# Reshaping a nanobody against a DUF167 protein

Our target is a DUF167 domain-containing protein from Ferroplasma sp.

Target sequence: MANYINVHVHRGKSGISPGKEWYDVYTMEPFENNRANRDIINQLSKYFNIDYRSIEIARGPTSRKKVIKIND

Starting nanobody, numbered sequentially along the chain: EVQLLESGGGLVQPGGSLRLSCAASGRTDGLIFMAWFRQAPGKERELVSEISDDGITYYADSVKGRFTISRDNSKNTLYLQMNSLKPEDTAVYYCNAIIQRGRTADSYWGQGTLVTVSS

Nothing here is measured: every structure and every effect on binding is a computed prediction.

## The binder's loops and the target's N6 and R59 strands

Trial 1 is S52A+G102R, and the prediction is a worse binder. In the starting design, our first template, S52 of CDR2 only grazes the target's S63, while G102 of CDR3 hydrogen bonds through its backbone to the target's N6. The mutant has no reliable bound structure. Perhaps the loop needs glycine's flexibility, but we cannot separate the two mutations, and we keep neither.

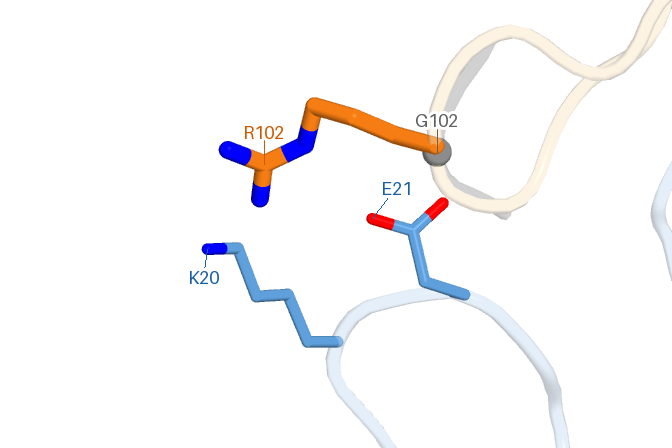
G102R near target K20 and E21, with the old side chain in gray, the new one in orange and target residues in blue. Each close-up shows one of several predicted models, with close polar atoms joined by dashes; the description keeps to bonds found in a majority of the models.

In trial 2, N96Y+T104S, predicted binding heads sharply downward. The template's N96 hydrogen bonds to the target's R59, and its T104 backbone bonds to the target's N6. With both replaced, the binder cannot be placed with confidence. A bulky tyrosine might crowd R59, though the loss of threonine's methyl group could also matter.

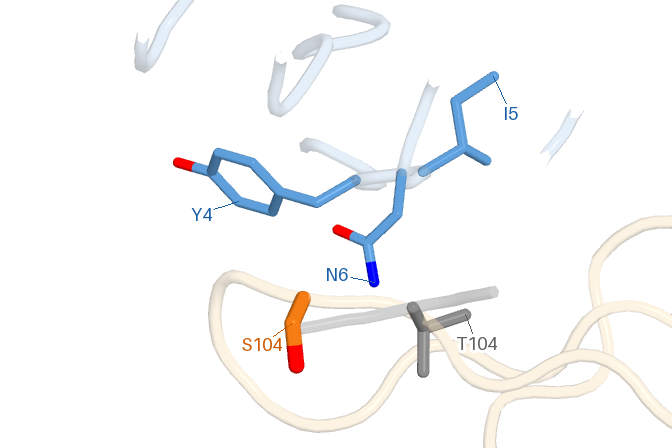
T104S beside target residues Y4, I5 and N6.

Trial 3, F33T, is predicted to weaken binding greatly. The F33 ring, in CDR1, lies against the target's R59, G60, K65, K66 and V67. Threonine is probably too small to cover that patch, and no convincing complex emerges.

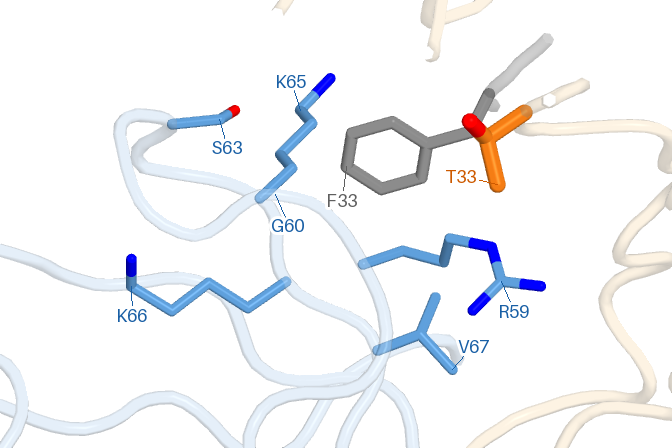
F33T with target R59, G60, S63, K65, K66 and V67.

Here's what A105E does in trial 4: it lowers predicted affinity a great deal. The binder's A105 sits at the edge of contact with the target's Y4, N6 and V67. The glutamate version has no dependable pose, so we can only infer that a longer, charged side chain fits poorly beside these strands.

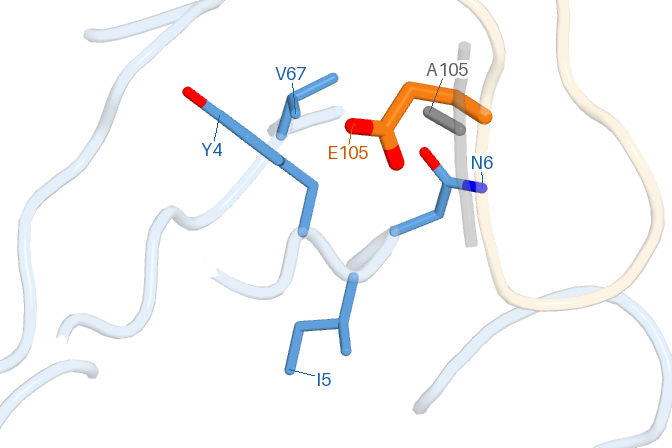
A105E next to target Y4, I5, N6 and V67.

## CDR3 at the W22 loop, CDR2 at G60

Trial 5 brings R103H, probably a worse binder by the computation. The template's R103 does two jobs. Its backbone hydrogen bonds with the target's N6, and its long side chain runs along target G19, E21, W22 and Y23, bonding to the G19 backbone. Histidine's short, stiff ring may follow that surface less well, but the mutant's placement is uncertain.

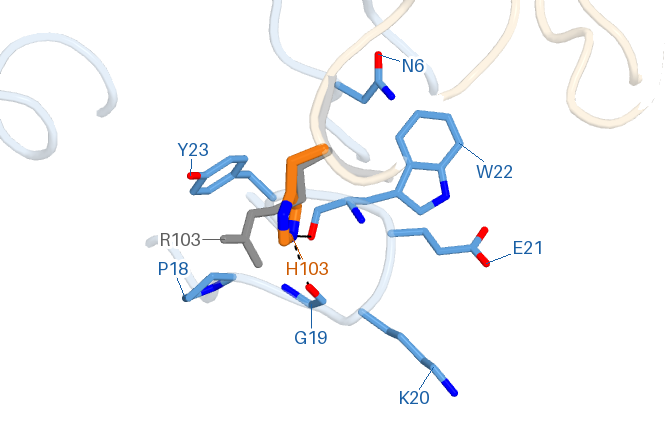
R103H against target N6 and the stretch from P18 to Y23.

For trial 6, R103T, predicted binding stays about level. Threonine keeps the backbone bonds to the target's N6 and still touches E21, W22 and Y23. It gives up target G19, while elsewhere the binder's E50 gains a salt bridge with the target's R59. So a positive charge at 103 seems dispensable, but with no gain, the template stays.

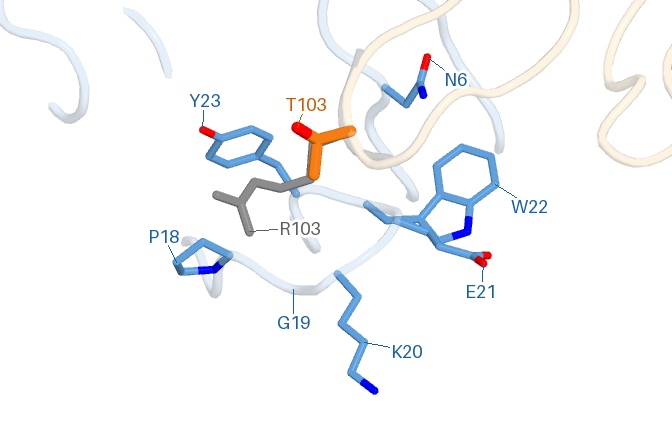
R103T shown with target N6 and P18 through Y23.

Trial 7, E50F, greatly weakens modelled binding. E50, in CDR2, rests against the target's R59 and hydrogen bonds to the backbone of G60. A phenylalanine side chain cannot make that bond, and it replaces a negative charge beside arginine with a bulky ring. Either could explain why no clear binding mode appears.

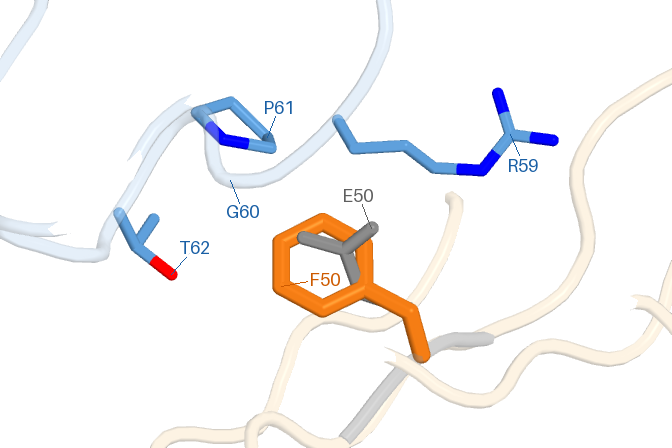
E50F laid onto the earlier design's pose, with target R59, G60, P61 and T62.

What does R103Q do in trial 8? It lowers expected affinity. Arginine's contacts along the target's G19 to Y23 give way to an uncertain pose. Lost charge alone is an unlikely cause, because threonine is tolerated; perhaps glutamine puts its polar amide where the surface prefers carbon.

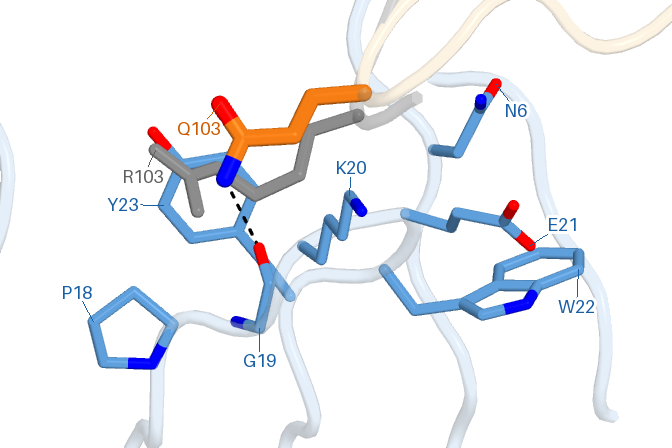
R103Q alongside target N6 and residues P18 to Y23.

Trial 9 is R103L, and the computation points to a better binder. Leucine preserves the backbone bonds to the target's N6. It loses the bond to target G19, but nestles against K20 as well as E21, W22 and Y23. Aromatic rings and the carbon stems of lysine and glutamate all offer nonpolar surface, which plausibly suits leucine. We carry R103L into the template.

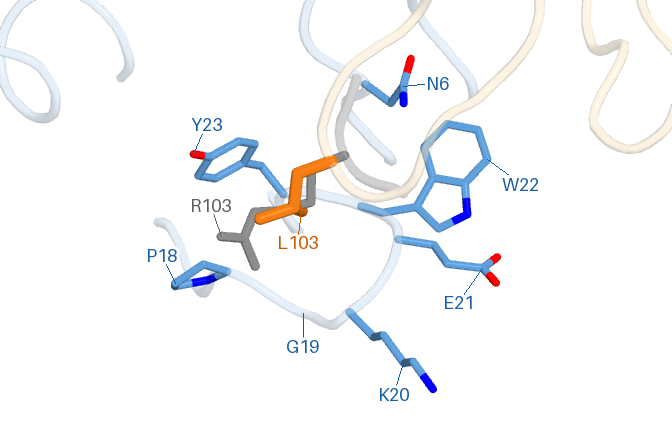
R103L with target N6, P18, G19, K20, E21, W22 and Y23.

## Along the Y4 strand and across the neighboring loops

With T104I+A105L in trial 10, the predicted direction is steeply downward. In the new template, the T104 backbone bonds to the target's N6, and A105 pairs backbone to backbone with the target's Y4. Both bonds disappear: I104 makes no stable contact, and L105 leans on target N6 and V67 instead. The binder's G102 also loses its bond to N6, and its Q100 leaves target W22. New polar contacts from binder E50, T57 and Q100 evidently do not compensate. The added bulk may displace CDR3, though we cannot say which mutation is responsible.

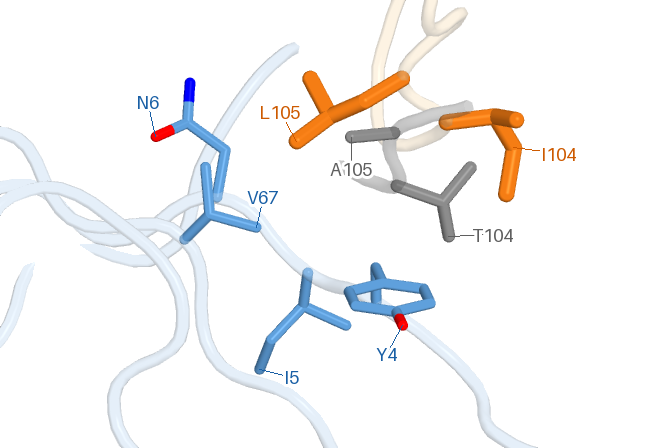
T104I+A105L beside target Y4, I5, N6 and V67.

Trial 11, E50P, is expected to weaken binding severely. We again remove the glutamate that meets the target's R59 and G60, and get no trustworthy complex. Proline has no polar side chain to offer G60, and may also distort the binder's own backbone.

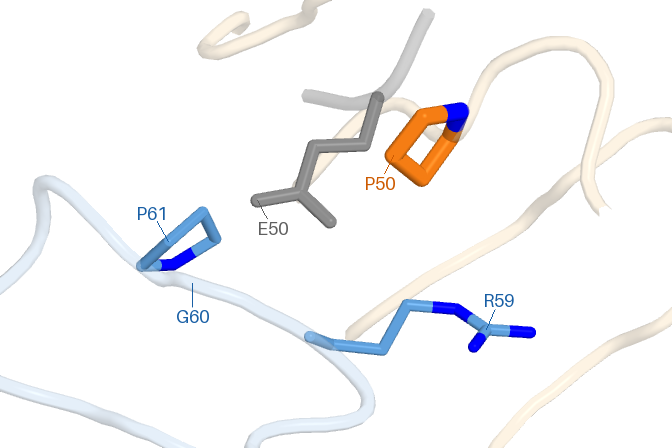
E50P near target R59, G60 and P61.

Here's the effect of L103E in trial 12: computed affinity falls a long way. Leucine's contacts with the target's K20 through Y23 give way to an unresolved pose. Glutamate would bring a negative charge close to the target's E21, and it is costly to strip of water, so both repulsion and burial may count against it.

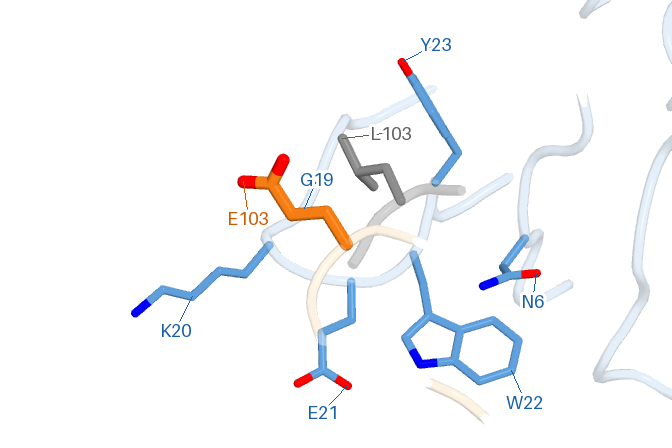
L103E facing target N6 and G19 through Y23.

Trial 13 combines F33N+L103T, predicted to be a much worse binder. We lose both the ring that covers target R59, G60, K65 and V67 and the leucine beside target W22, and the binder finds no reliable position. Threonine at 103 earlier matches arginine, which casts suspicion on F33N, but this pair does not isolate it.

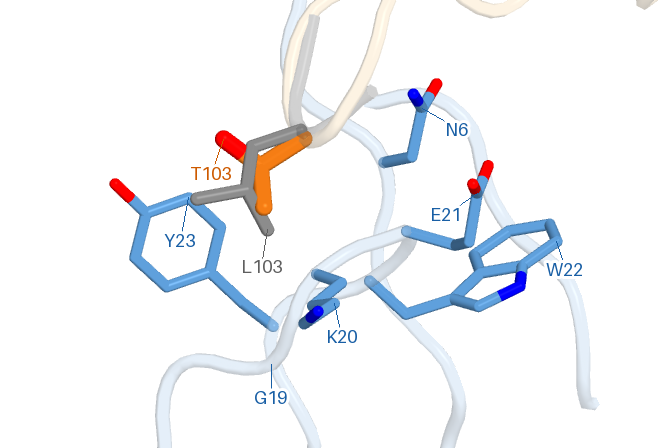
L103T with target N6 and the segment from G19 to Y23.

## The surface around R59 and V67

Trial 14 is I98L, and predicted binding moves far downward. Isoleucine at this CDR3 position touches the target's R59 and V67, and so does leucine. The binder even gains contacts elsewhere: E50 forms a salt bridge with target R59, T57 bonds to target T62, and T104 meets target Y4. The contacts do not explain this result.

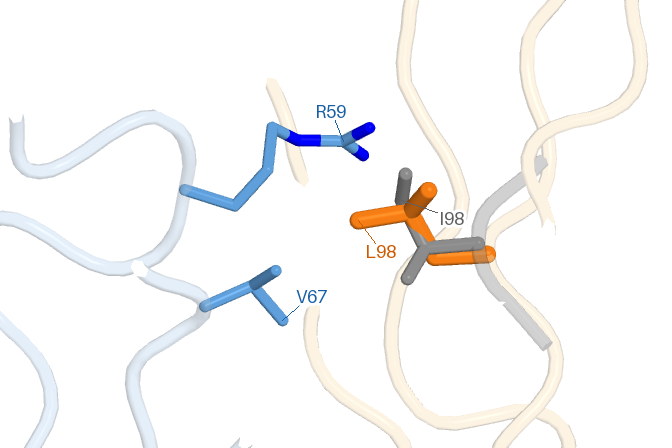
I98L against target R59 and V67.

Trial 15, F33Y, strengthens predicted binding. The ring still lies on the target's R59, G60 and V67, and its contact with K65 becomes a hydrogen bond to that residue's backbone. The binder's D54 also gains a salt bridge with K65. Tyrosine seems to suit this spot because it keeps the aromatic face and adds a hydroxyl within reach of a partner. F33Y joins R103L in the template.

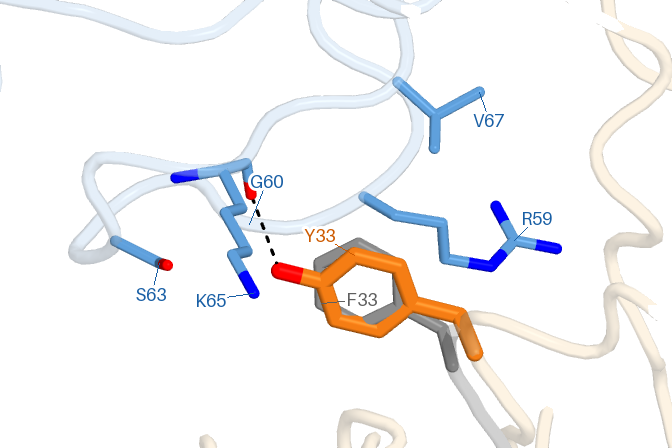
F33Y among target R59, G60, S63, K65 and V67.

Here's what Q100Y does in trial 16: it lowers modelled affinity substantially. The binder's Q100 touches the target's N6 and W22 and hydrogen bonds to the backbone of E21. A large, rigid tyrosine probably cannot reproduce that geometry, although we have no secure structure to check.

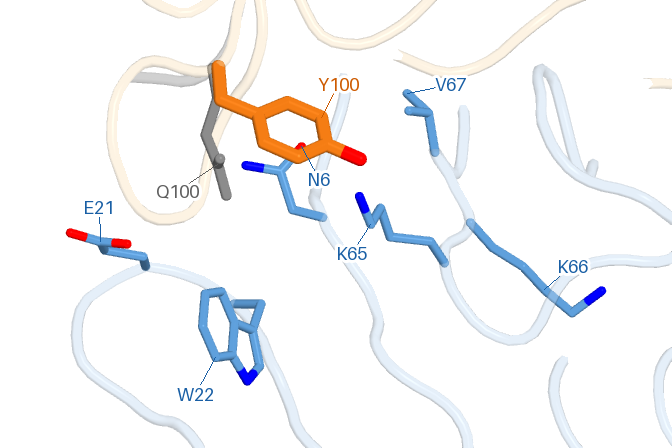
Q100Y with target N6, E21, W22, K65, K66 and V67.

Trial 17 pairs I98M+A105S, and the prediction is a better binder. Methionine keeps isoleucine's contacts with the target's R59 and V67 and also reaches Y4. Serine keeps alanine's backbone pairing with target Y4 and adds a hydrogen bond to N6. The salt bridge from binder D54 to target K65 drops out. Each mutation adds a plausible contact, so the credit stays with the pair, and both enter the template.

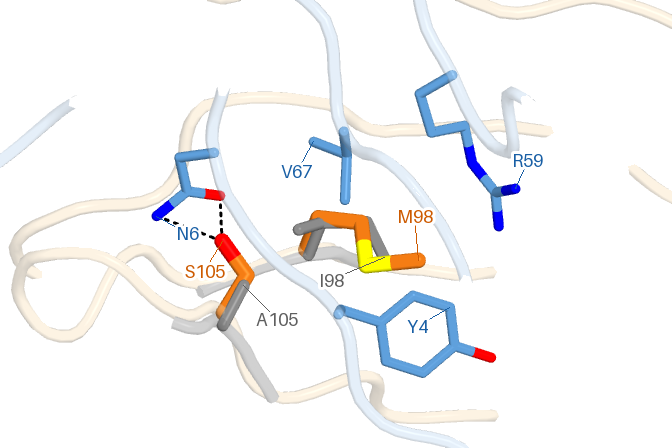
I98M+A105S with target Y4, N6, R59 and V67.

For trial 18, E50N, the computed direction is downward. Asparagine retains the hydrogen bond to the target's G60 backbone but no longer rests against R59, and the binder's M98 loses touch with target V67. That bond alone seems insufficient: glutamate's length, its charge or both probably matter.

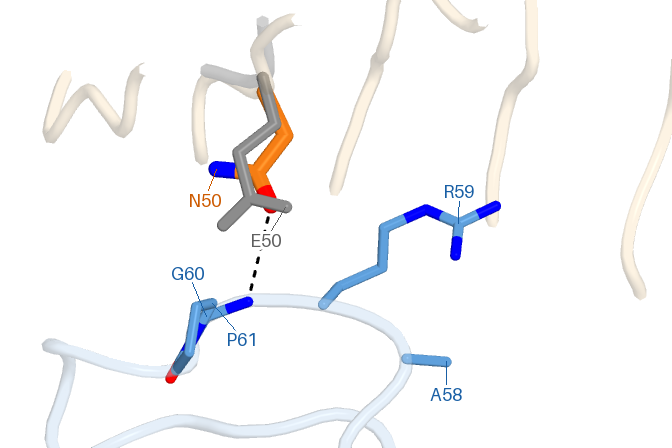
E50N beside target A58, R59, G60 and P61.

Trial 19, Y33L, is predicted to weaken binding by a wide margin. Leucine touches only the target's R59, giving up G60, V67 and the bond to the K65 backbone. The binder's E50 gains a salt bridge with R59, which does not rescue it. Nonpolar character alone apparently cannot replace a broad, flat ring.

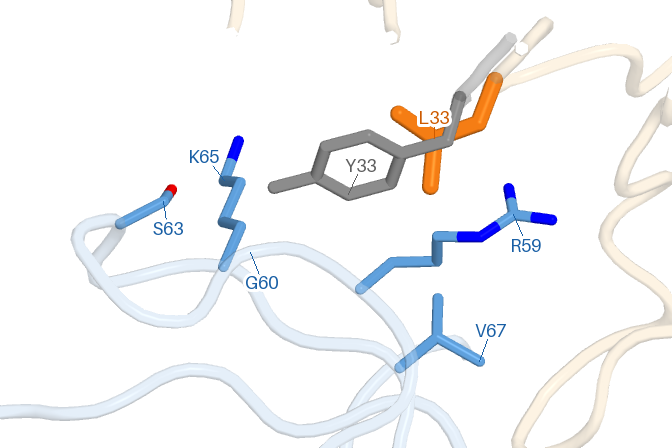
Y33L with target R59, G60, S63, K65 and V67.

## The whole interface

The best design carries F33Y+I98M+R103L+A105S. It is predicted to bind far better than the start, and its interface is modelled with confidence.

Final sequence: EVQLLESGGGLVQPGGSLRLSCAASGRTDGLIYMAWFRQAPGKERELVSEISDDGITYYADSVKGRFTISRDNSKNTLYLQMNSLKPEDTAVYYCNAMIQRGLTSDSYWGQGTLVTVSS

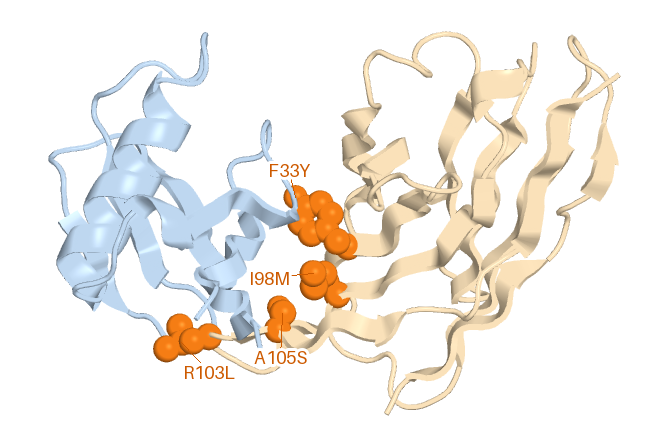
The whole final complex, with the target in pale blue, the binder in pale orange and the side chains of F33Y+I98M+R103L+A105S as orange spheres.

So what does this target want? Around its R59, G60 and V67, the predictions favor an aromatic ring at binder position 33, best of all tyrosine, whose hydroxyl reaches the target's K65 backbone. They favor glutamate at 50 over every replacement tried. The binder's F37 and N96 also meet R59, and its Y58 meets target P61, though none of these is tested alone. Position 98 appears sensitive to shape: isoleucine serves, methionine does well together with S105, and leucine fares badly.

Along the target's Y4 and N6, the predictions favor keeping the backbone hydrogen bonds of binder residues 102 to 105, with a small side chain at 105. Beside the target's W22, they favor glutamine at binder position 100 and nonpolar leucine at 103.

They disfavor removing the ring at 33, placing glutamate at 103 or 105, and adding a bulky ring at 50 or 100. They also give us little reason to chase a single salt bridge, since the one between binder E50 and target R59 appears in several variants that are no better or much worse. The predicted gains come when the backbone pairing survives and the side chains fit the surface beside it.